# Substitutions in an antibody Fv modeled against a dioxygenase ferredoxin subunit

The target was the 3-phenylpropionate dioxygenase ferredoxin subunit from unclassified Methanomassiliicoccales.

Target sequence: MKVLVGKDADIKEGRLKGVVVDGRKFVVGRYLGQLFAMDGKCSHAGFDLIYGTVRDGTVICPAHGAAFDINDGRKVAHAGAKDLRVYIVSVEGDDVYMEI

Starting Fv, numbered sequentially along each chain: VH: EVQLQESGPSLVKPSQTLSLTCSVTGDSITSRTWSWIRKFPGNKLEYMGYILRNGKTSYHPSLKSRISITRDTSKNQYYLQLNSVTTEDTATYYCASSNRDVWGAGTTVTVSS VL: DIVLTQSPATLSVTPGDSVSLSCRASQSVLFLLHWYQQKSHESPRLLIKYANQLMSGIPSRFSGSGSGTDFTLSINSVETEDFGMYFCQQGWNTPSTFGGGTKLEIK

Predicted structure:
Amino acid sequence: MKVLVGKDADIKEGRLKGVVVDGRKFVVGRYLGQLFAMDGKCSHAGFDLIYGTVRDGTVICPAHGAAFDINDGRKVAHAGAKDLRVYIVSVEGDDVYMEI
Amino acid sequence: EVQLQESGPSLVKPSQTLSLTCSVTGDSITSRTWSWIRKFPGNKLEYMGYILRNGKTSYHPSLKSRISITRDTSKNQYYLQLNSVTTEDTATYYCASSNRDVWGAGTTVTVSS
Amino acid sequence: DIVLTQSPATLSVTPGDSVSLSCRASQSVLFLLHWYQQKSHESPRLLIKYANQLMSGIPSRFSGSGSGTDFTLSINSVETEDFGMYFCQQGWNTPSTFGGGTKLEIK
């Protein structure tokens, strides 16, 4: 299922944008020019990742420092966290889409 | 397979500008972020800066007044320019992909009068 | 800047020995710590990313551990091809910084 995220120009380097589809939360971001998308809730304690930070190719949850690789969602920090799902992101013209 | 090769002068006089070229093969220079890293005598490594896929740059704060990283997409090359060099800029200079999984062979530059 | 202190500066071993190399950060970098090998006359090679993730093509005798400020690179049963310099690098703060290196040499 292909979901419109927003405009390519509005997804800034190192920033996270939230998307909600049927009550499910997702985050879409850009790091070193690369768009990425993943589950929007931290797997450790369920905090919203939109309030997280993008560092060194990871998204870091603000609550307990759980961290997830932007390419495959693999946890890179915190034993209580589990891998997150990542989603294919595509650009068509000026628009960004996510496959869920 | 992506390959990187540095080229430029091996000797530069103090107060002059150091100019290096990184030639990229096996990938387009607009497909990744590319960086410059240098290794000083005594094995100290320093990350100098990078150029993003969209052409914007980011530089080490201590170099920000002297450094410029640019590219030429038609030649598939990116460049380092370091102004007003001193003997403390003597180092081996590497180009590398931003995730540091591909490095050039390095080029040694001596700054000496 | 975040300072990374590597110890020992030099480690002399016989092939077949198992070794551990230390990297200590001046402040927490969480798991954003990476390890490189540089052999004589070669460029650096990324061995391990994010403290413990072995890069594709790197022998399984290499492993990484640690988080926060204390990190270890382990080599189980050193082979002759493993001698050279080892560097750690942090990705937590800009500018990204490297440790001073550990030389692994034949006894």

All structures and binding changes reported here were computational predictions, not experimental observations.

## Design 1. Heavy-chain L52S and R53I

Both substitutions lay in CDR-H2, where L52 had packed against target L32 and R53 had rested on target G33, hydrogen-bonding to its backbone. According to the prediction, the pair made the binder better at holding the target. S52 only grazed target L32 and G33, while I53 packed against target Q34. Light-chain Q53 also gained a hydrogen bond to target R74. Less bulky side chains may have let the loop settle, although neither substitution could be credited alone. This became the working design.

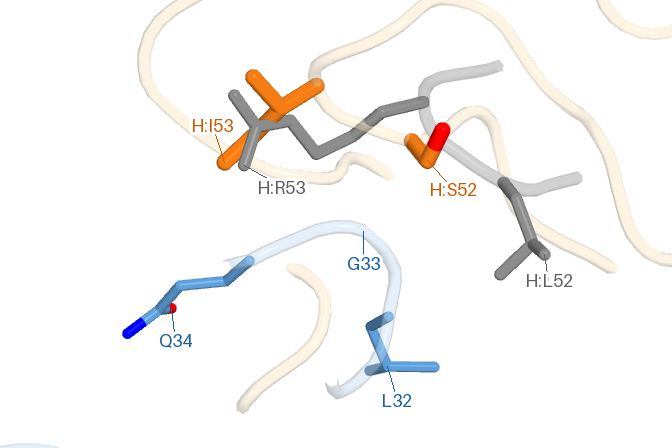
Heavy-chain L52S and R53I near target L32, G33 and Q34, with old side chains in gray, new ones in orange and target residues in blue. These views use one predicted model apiece and draw its polar contacts as dashes; the description keeps to bonds found in a majority of the models.

## Design 2. Heavy-chain Y50F and light-chain Y50H

Heavy-chain Y50 had packed on target L32. Light-chain Y50 had hydrogen-bonded to the backbone of target D56 and lain against target T58 and V76. The variant's predicted grip on the target loosened. Both replacements kept these contacts, and light-chain H50 added a hydrogen bond to D56, although light-chain Q53 lost its bond to target R74. The contacts offered no clear explanation, and the pair was dropped.

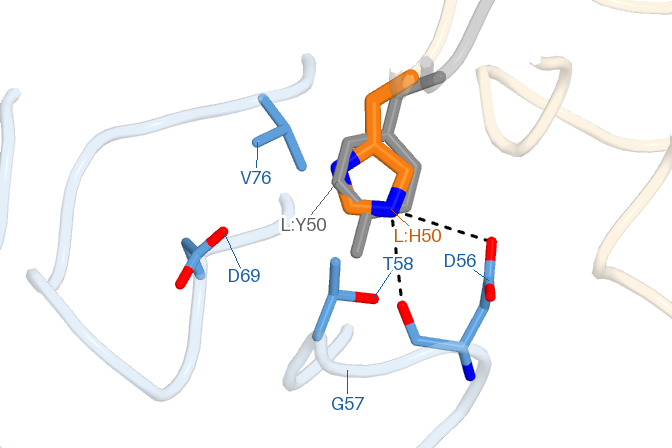
Light-chain Y50H with target D56, G57, T58, D69 and V76.

## Design 3. Heavy-chain R32K

R32, in CDR-H1, had made no steady contact with the target. For this binder, R32K was predicted to be binding-neutral. Lysine preserved the charge and likewise stayed clear of the target. The bond from light-chain Q53 to target R74 disappeared here too, suggesting that it mattered little. R32 was retained.

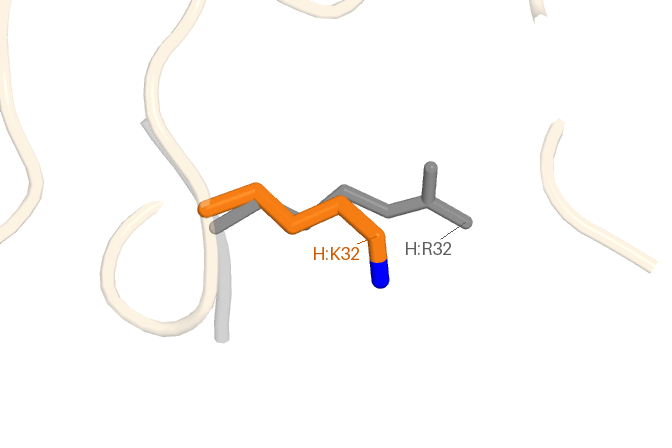
Heavy-chain R32K, with no target residue close enough to be drawn.

## Design 4. Heavy-chain R100Q and light-chain Y50D

Heavy-chain R100, in CDR-H3, had formed a salt bridge with target D56. Light-chain Y50, in CDR-L2, had bonded to that residue's backbone and packed on target T58 and V76. In this variant, the binder's predicted hold was far weaker. No reliable pose emerged. Removing the positive partner of D56 while placing a carboxylate nearby probably disfavored this acidic site, though either change might have sufficed. Neither was kept.

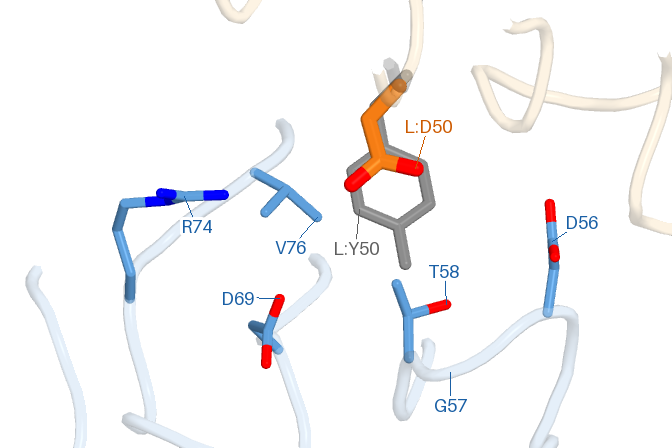
Light-chain Y50D, laid onto the working design's pose, with target D56, G57, T58, D69, R74 and V76.

## Design 5. Light-chain L32D and K49N

Light-chain L32, in CDR-L1, had packed against target D56, and the framework residue K49 had formed a salt bridge with target D69. When the two substitutions were modeled, the complex was severely destabilized. The binder could not be placed with confidence. D32 may have repelled target D56, and neutral N49 could not have replaced the ion pair. Their separate effects were unresolved, and both were discarded.

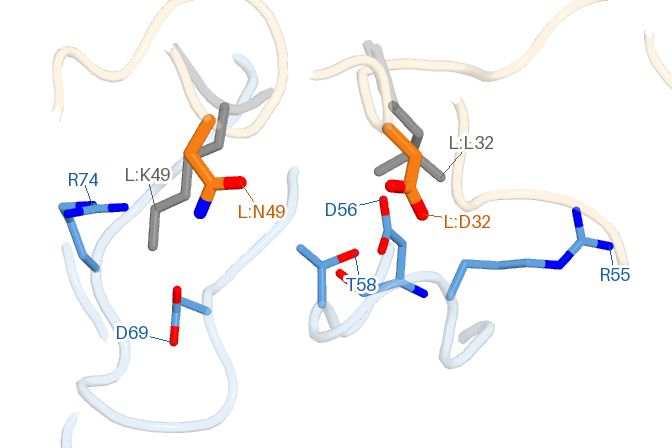
Light-chain L32D and K49N, superimposed on the working design's pose, with target R55, D56, T58, D69 and R74.

## Design 6. Heavy-chain S52G and light-chain N93D

Heavy-chain S52 had lightly touched target L32 and G33, and light-chain N93, in CDR-L3, had only brushed target R55. The variant behaved in the model as a compromised binder. G52 still grazed target L32, and D93 formed no salt bridge with R55. Glycine may have made CDR-H2 too flexible, but the small contact changes did not establish a cause. The working design stood.

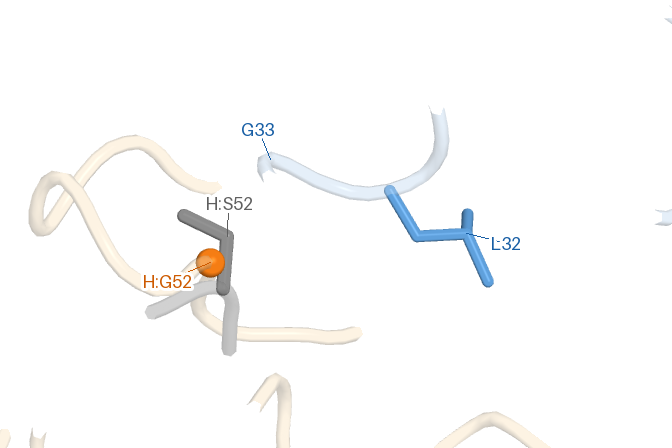
Heavy-chain S52G beside target L32 and G33.

## Design 7. Heavy-chain T33D

T33, in CDR-H1, had packed on target L32 and hydrogen-bonded to its backbone. According to the prediction, T33D made the binder much worse at holding the target. The model found no dependable binding mode. Burying a carboxylate against a leucine would strip it of water without supplying a countercharge, which probably accounted for the loss. The substitution was rejected.

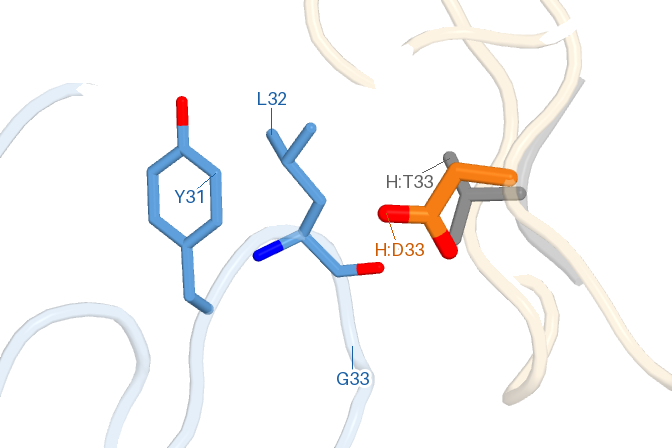
Heavy-chain T33D, placed on the working design's pose, with target Y31, L32 and G33.

## Design 8. Heavy-chain T33V and S98Y

T33 had both packed on target L32 and bonded to its backbone, whereas S98, in CDR-H3, had scarcely reached it. The variant's computed grip neither tightened nor loosened. V33 kept the packing without the hydrogen bond, and Y98 lay against target Y31 and L32. Heavy-chain S52 now packed on target L32 and heavy-chain I53 formed a backbone-to-backbone hydrogen bond with it, while light-chain Q53 lost its contacts with target R74 and V76. Gains and losses may have canceled, and the pair was not adopted.

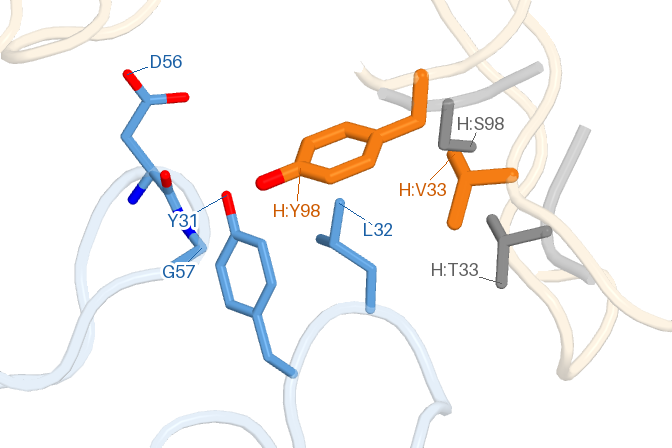
Heavy-chain T33V and S98Y with target Y31, L32, D56 and G57.

## Design 9. Heavy-chain N54Y and light-chain N93Y

Heavy-chain N54, in CDR-H2, had made marginal contact with target R30, as had light-chain N93 with target R55. For this binder, the two tyrosines were predicted to hinder binding. Y54 hydrogen-bonded to R30 and packed on target R30 and G33, and light-chain W92 reached target I60, but Y93 had no steady partner. The added contacts did not explain the decline, and both asparagines were retained.

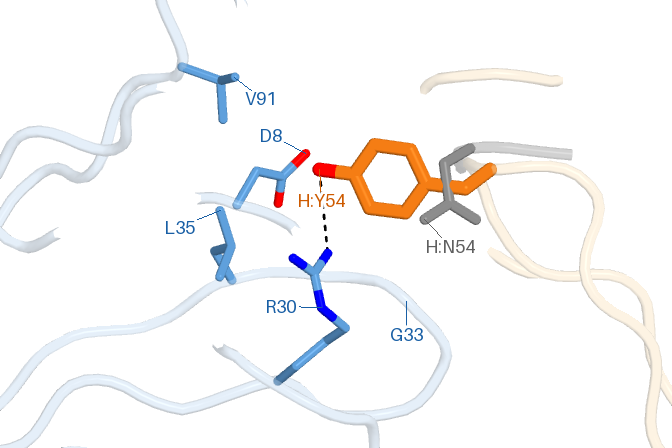
Heavy-chain N54Y with target D8, R30, G33, L35 and V91.

## Design 10. Light-chain N93E

N93 had sat just within reach of target R55. In the N93E variant, the binder's predicted hold was essentially unchanged. Despite its complementary charge, glutamate also only skimmed the arginine, so the position seemed poorly placed for an ion pair. N93E was not carried forward.

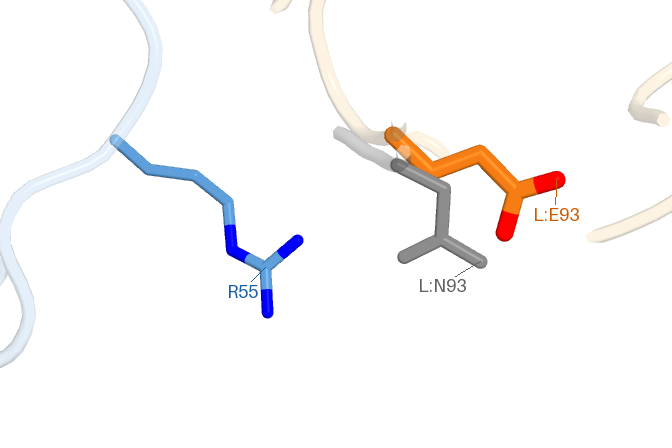
Light-chain N93E beside target R55.

## Design 11. Heavy-chain S98L and light-chain Q53Y

Heavy-chain S98 had grazed target L32. Light-chain Q53, in CDR-L2, had hydrogen-bonded to target R74 and packed on target V76. When the substitutions were modeled, the stability of the complex was about the same. L98 packed on target L32, and Y53 both bonded to and packed on R74 but no longer lay against V76. Both positions appeared to accept larger side chains without net benefit, and the working design was unchanged.

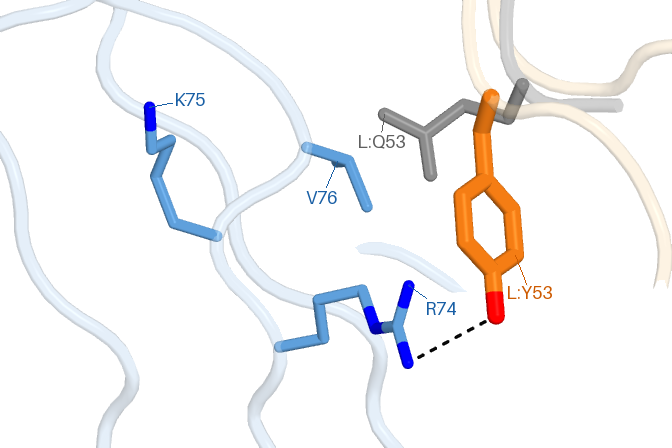
Light-chain Q53Y with target R74, K75 and V76.

## Design 12. Light-chain L32V

Light-chain L32 had rested against target D56. Variant L32V behaved as a poorer binder in the prediction. Valine still packed on D56, and small contact gains elsewhere accompanied the loss of the bond between light-chain Q53 and target R74. The shorter, β-branched side chain may have fitted less snugly, although the contacts did not show this directly. Leucine was kept.

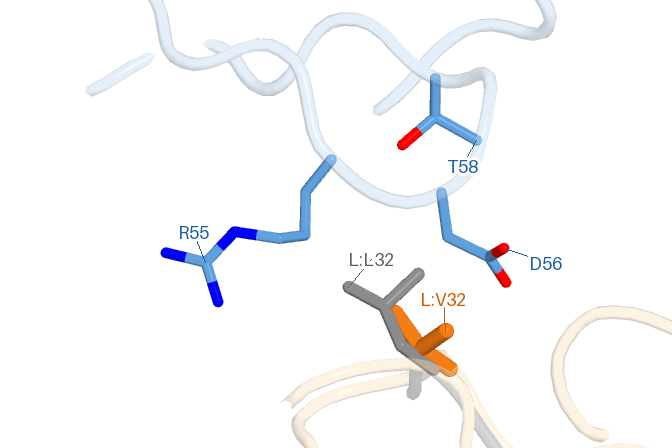
Light-chain L32V with target R55, D56 and T58.

## Design 13. Light-chain F31L and G91S

F31, in CDR-L1, had covered target I60, A67, V76 and A77, while G91, in CDR-L3, had barely met target D56. According to the prediction, the pair left the binder far less able to hold the target. No trustworthy pose was obtained. Leucine may have covered the hydrophobic patch less fully than the aromatic ring, or serine may have crowded D56. Neither was carried forward.

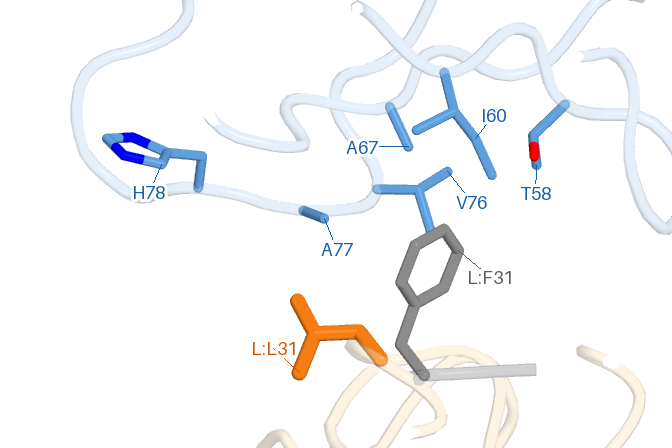
Light-chain F31L with target T58, I60, A67, V76, A77 and H78.

## Design 14. Light-chain W92Q

W92, in CDR-L3, had packed on target R55 and hydrogen-bonded to it through its own backbone. The predicted grip of the W92Q variant loosened sharply. Its position on the target was uncertain. Because glutamine could in principle make the same backbone bond, the loss probably reflected the missing indole, whose broad face suits packing against arginine. Tryptophan was retained.

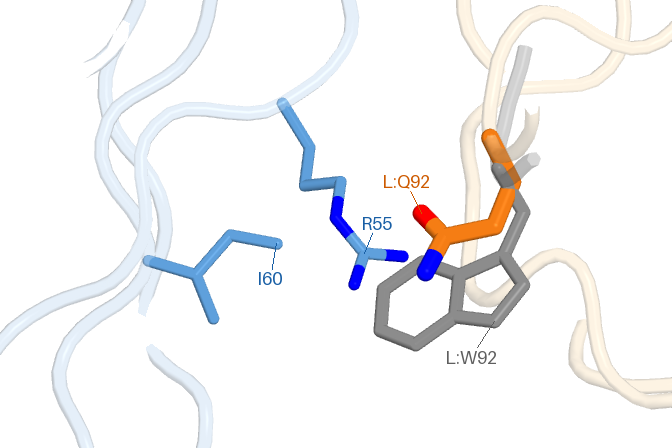
Light-chain W92Q, overlaid on the working design's pose, with target R55 and I60.

## Design 15. Heavy-chain T33K and light-chain Y50F

Heavy-chain T33 had packed on target L32 and bonded to its backbone. Light-chain Y50 had bonded to the backbone of target D56 and contacted target T58 and V76. For this binder, the combination was predicted to hinder binding severely. The complex had no well-defined arrangement. Lysine, like aspartate earlier, would have put a charge against target L32, while phenylalanine lacked tyrosine's hydrogen-bonding hydroxyl. Either could have contributed, and both were set aside.

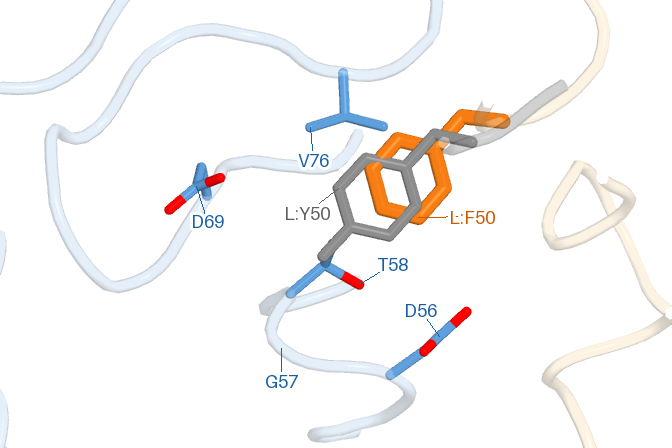
Light-chain Y50F with target D56, G57, T58, D69 and V76.

## Design 16. Heavy-chain T33A

T33 had met target L32 through side-chain packing and a hydrogen bond to the target backbone. In the T33A variant, the binder's predicted hold was stronger. Alanine gave up the bond but kept the packing. Heavy-chain S52 now packed on target L32, and the backbone of heavy-chain I53 hydrogen-bonded to that of the same leucine. The valine variant of design 8 had gained these contacts too, but alongside S98Y and without keeping the light-chain Q53 contacts. A small, nonpolar side chain probably let the target loop seat against CDR-H2. This became the working design.

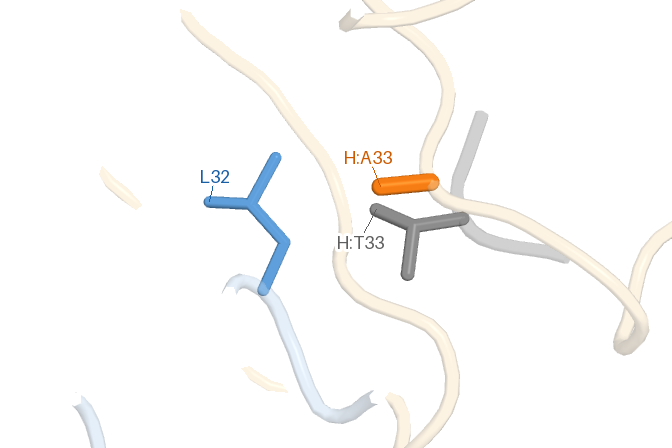
Heavy-chain T33A beside target L32.

## Design 17. Heavy-chain N54D and S98G

N54 had lightly touched target R30 and G33, and S98 had brushed target L32. When the pair was modeled, the complex was largely unaffected. D54 and G98 made the same faint contacts, with no salt bridge to R30, suggesting that neither position contributed much. Neither substitution was adopted.

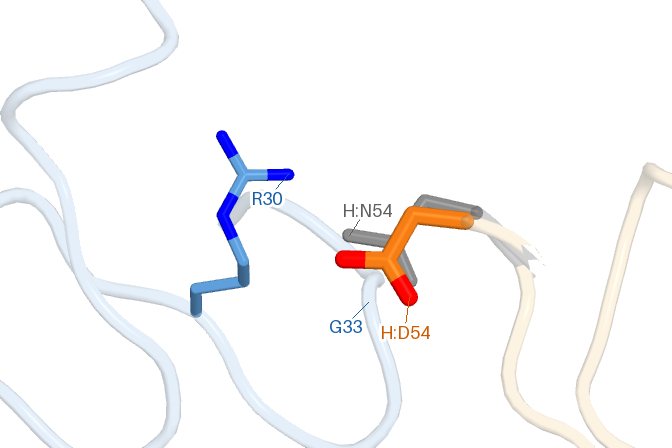
Heavy-chain N54D near target R30 and G33.

## Final design and target preferences

Design 16 was the best overall, combining heavy-chain T33A, L52S and R53I with the original light chain. It was predicted to bind far better than the starting Fv, with moderate confidence in the modeled interface.

Final sequence: VH: EVQLQESGPSLVKPSQTLSLTCSVTGDSITSRAWSWIRKFPGNKLEYMGYISINGKTSYHPSLKSRISITRDTSKNQYYLQLNSVTTEDTATYYCASSNRDVWGAGTTVTVSS VL: DIVLTQSPATLSVTPGDSVSLSCRASQSVLFLLHWYQQKSHESPRLLIKYANQLMSGIPSRFSGSGSGTDFTLSINSVETEDFGMYFCQQGWNTPSTFGGGTKLEIK

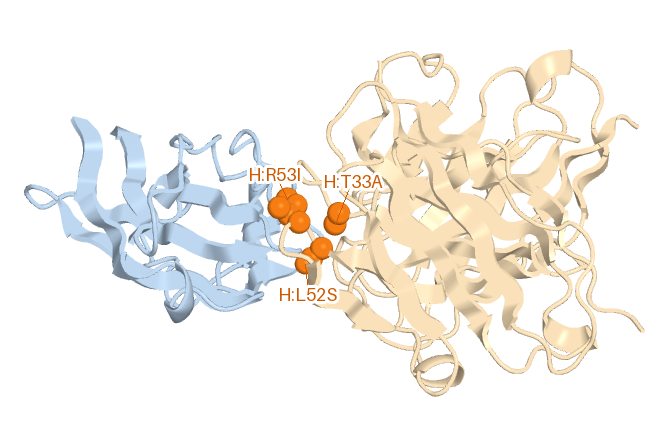
The final complex, with the target in pale blue, the binder in pale orange and side chains that differ from the start as orange spheres.

Around target L32, G33 and Q34, the predictions favored a small, uncharged residue at heavy-chain position 33, with alanine the best tested. They also favored the heavy-chain S52 and I53 pair, alongside heavy-chain Y50 packing on the target leucine.

At target R55 and D56, the favored arrangement kept light-chain W92 against the arginine and surrounded the aspartate with the positive charge of heavy-chain R100, hydrogen bonds from light-chain H34 and Y50, and packing from light-chain L32. Aromatic light-chain F31 covered the patch formed by target T58, I60, A67, V76 and A77. Among these, only W92 and light-chain L32 were tested singly, so support for the others was less direct.

The predictions disfavored charge at heavy-chain position 33, loss of the light-chain W92 ring and shortening of light-chain L32. They also disfavored variants that placed acidic residues near target D56 while removing a salt bridge to it or to target D69. Extra bulk or charge at heavy-chain positions 54 and 98 or light-chain positions 53 and 93 brought no predicted gain in the variants tried, even where it added contacts.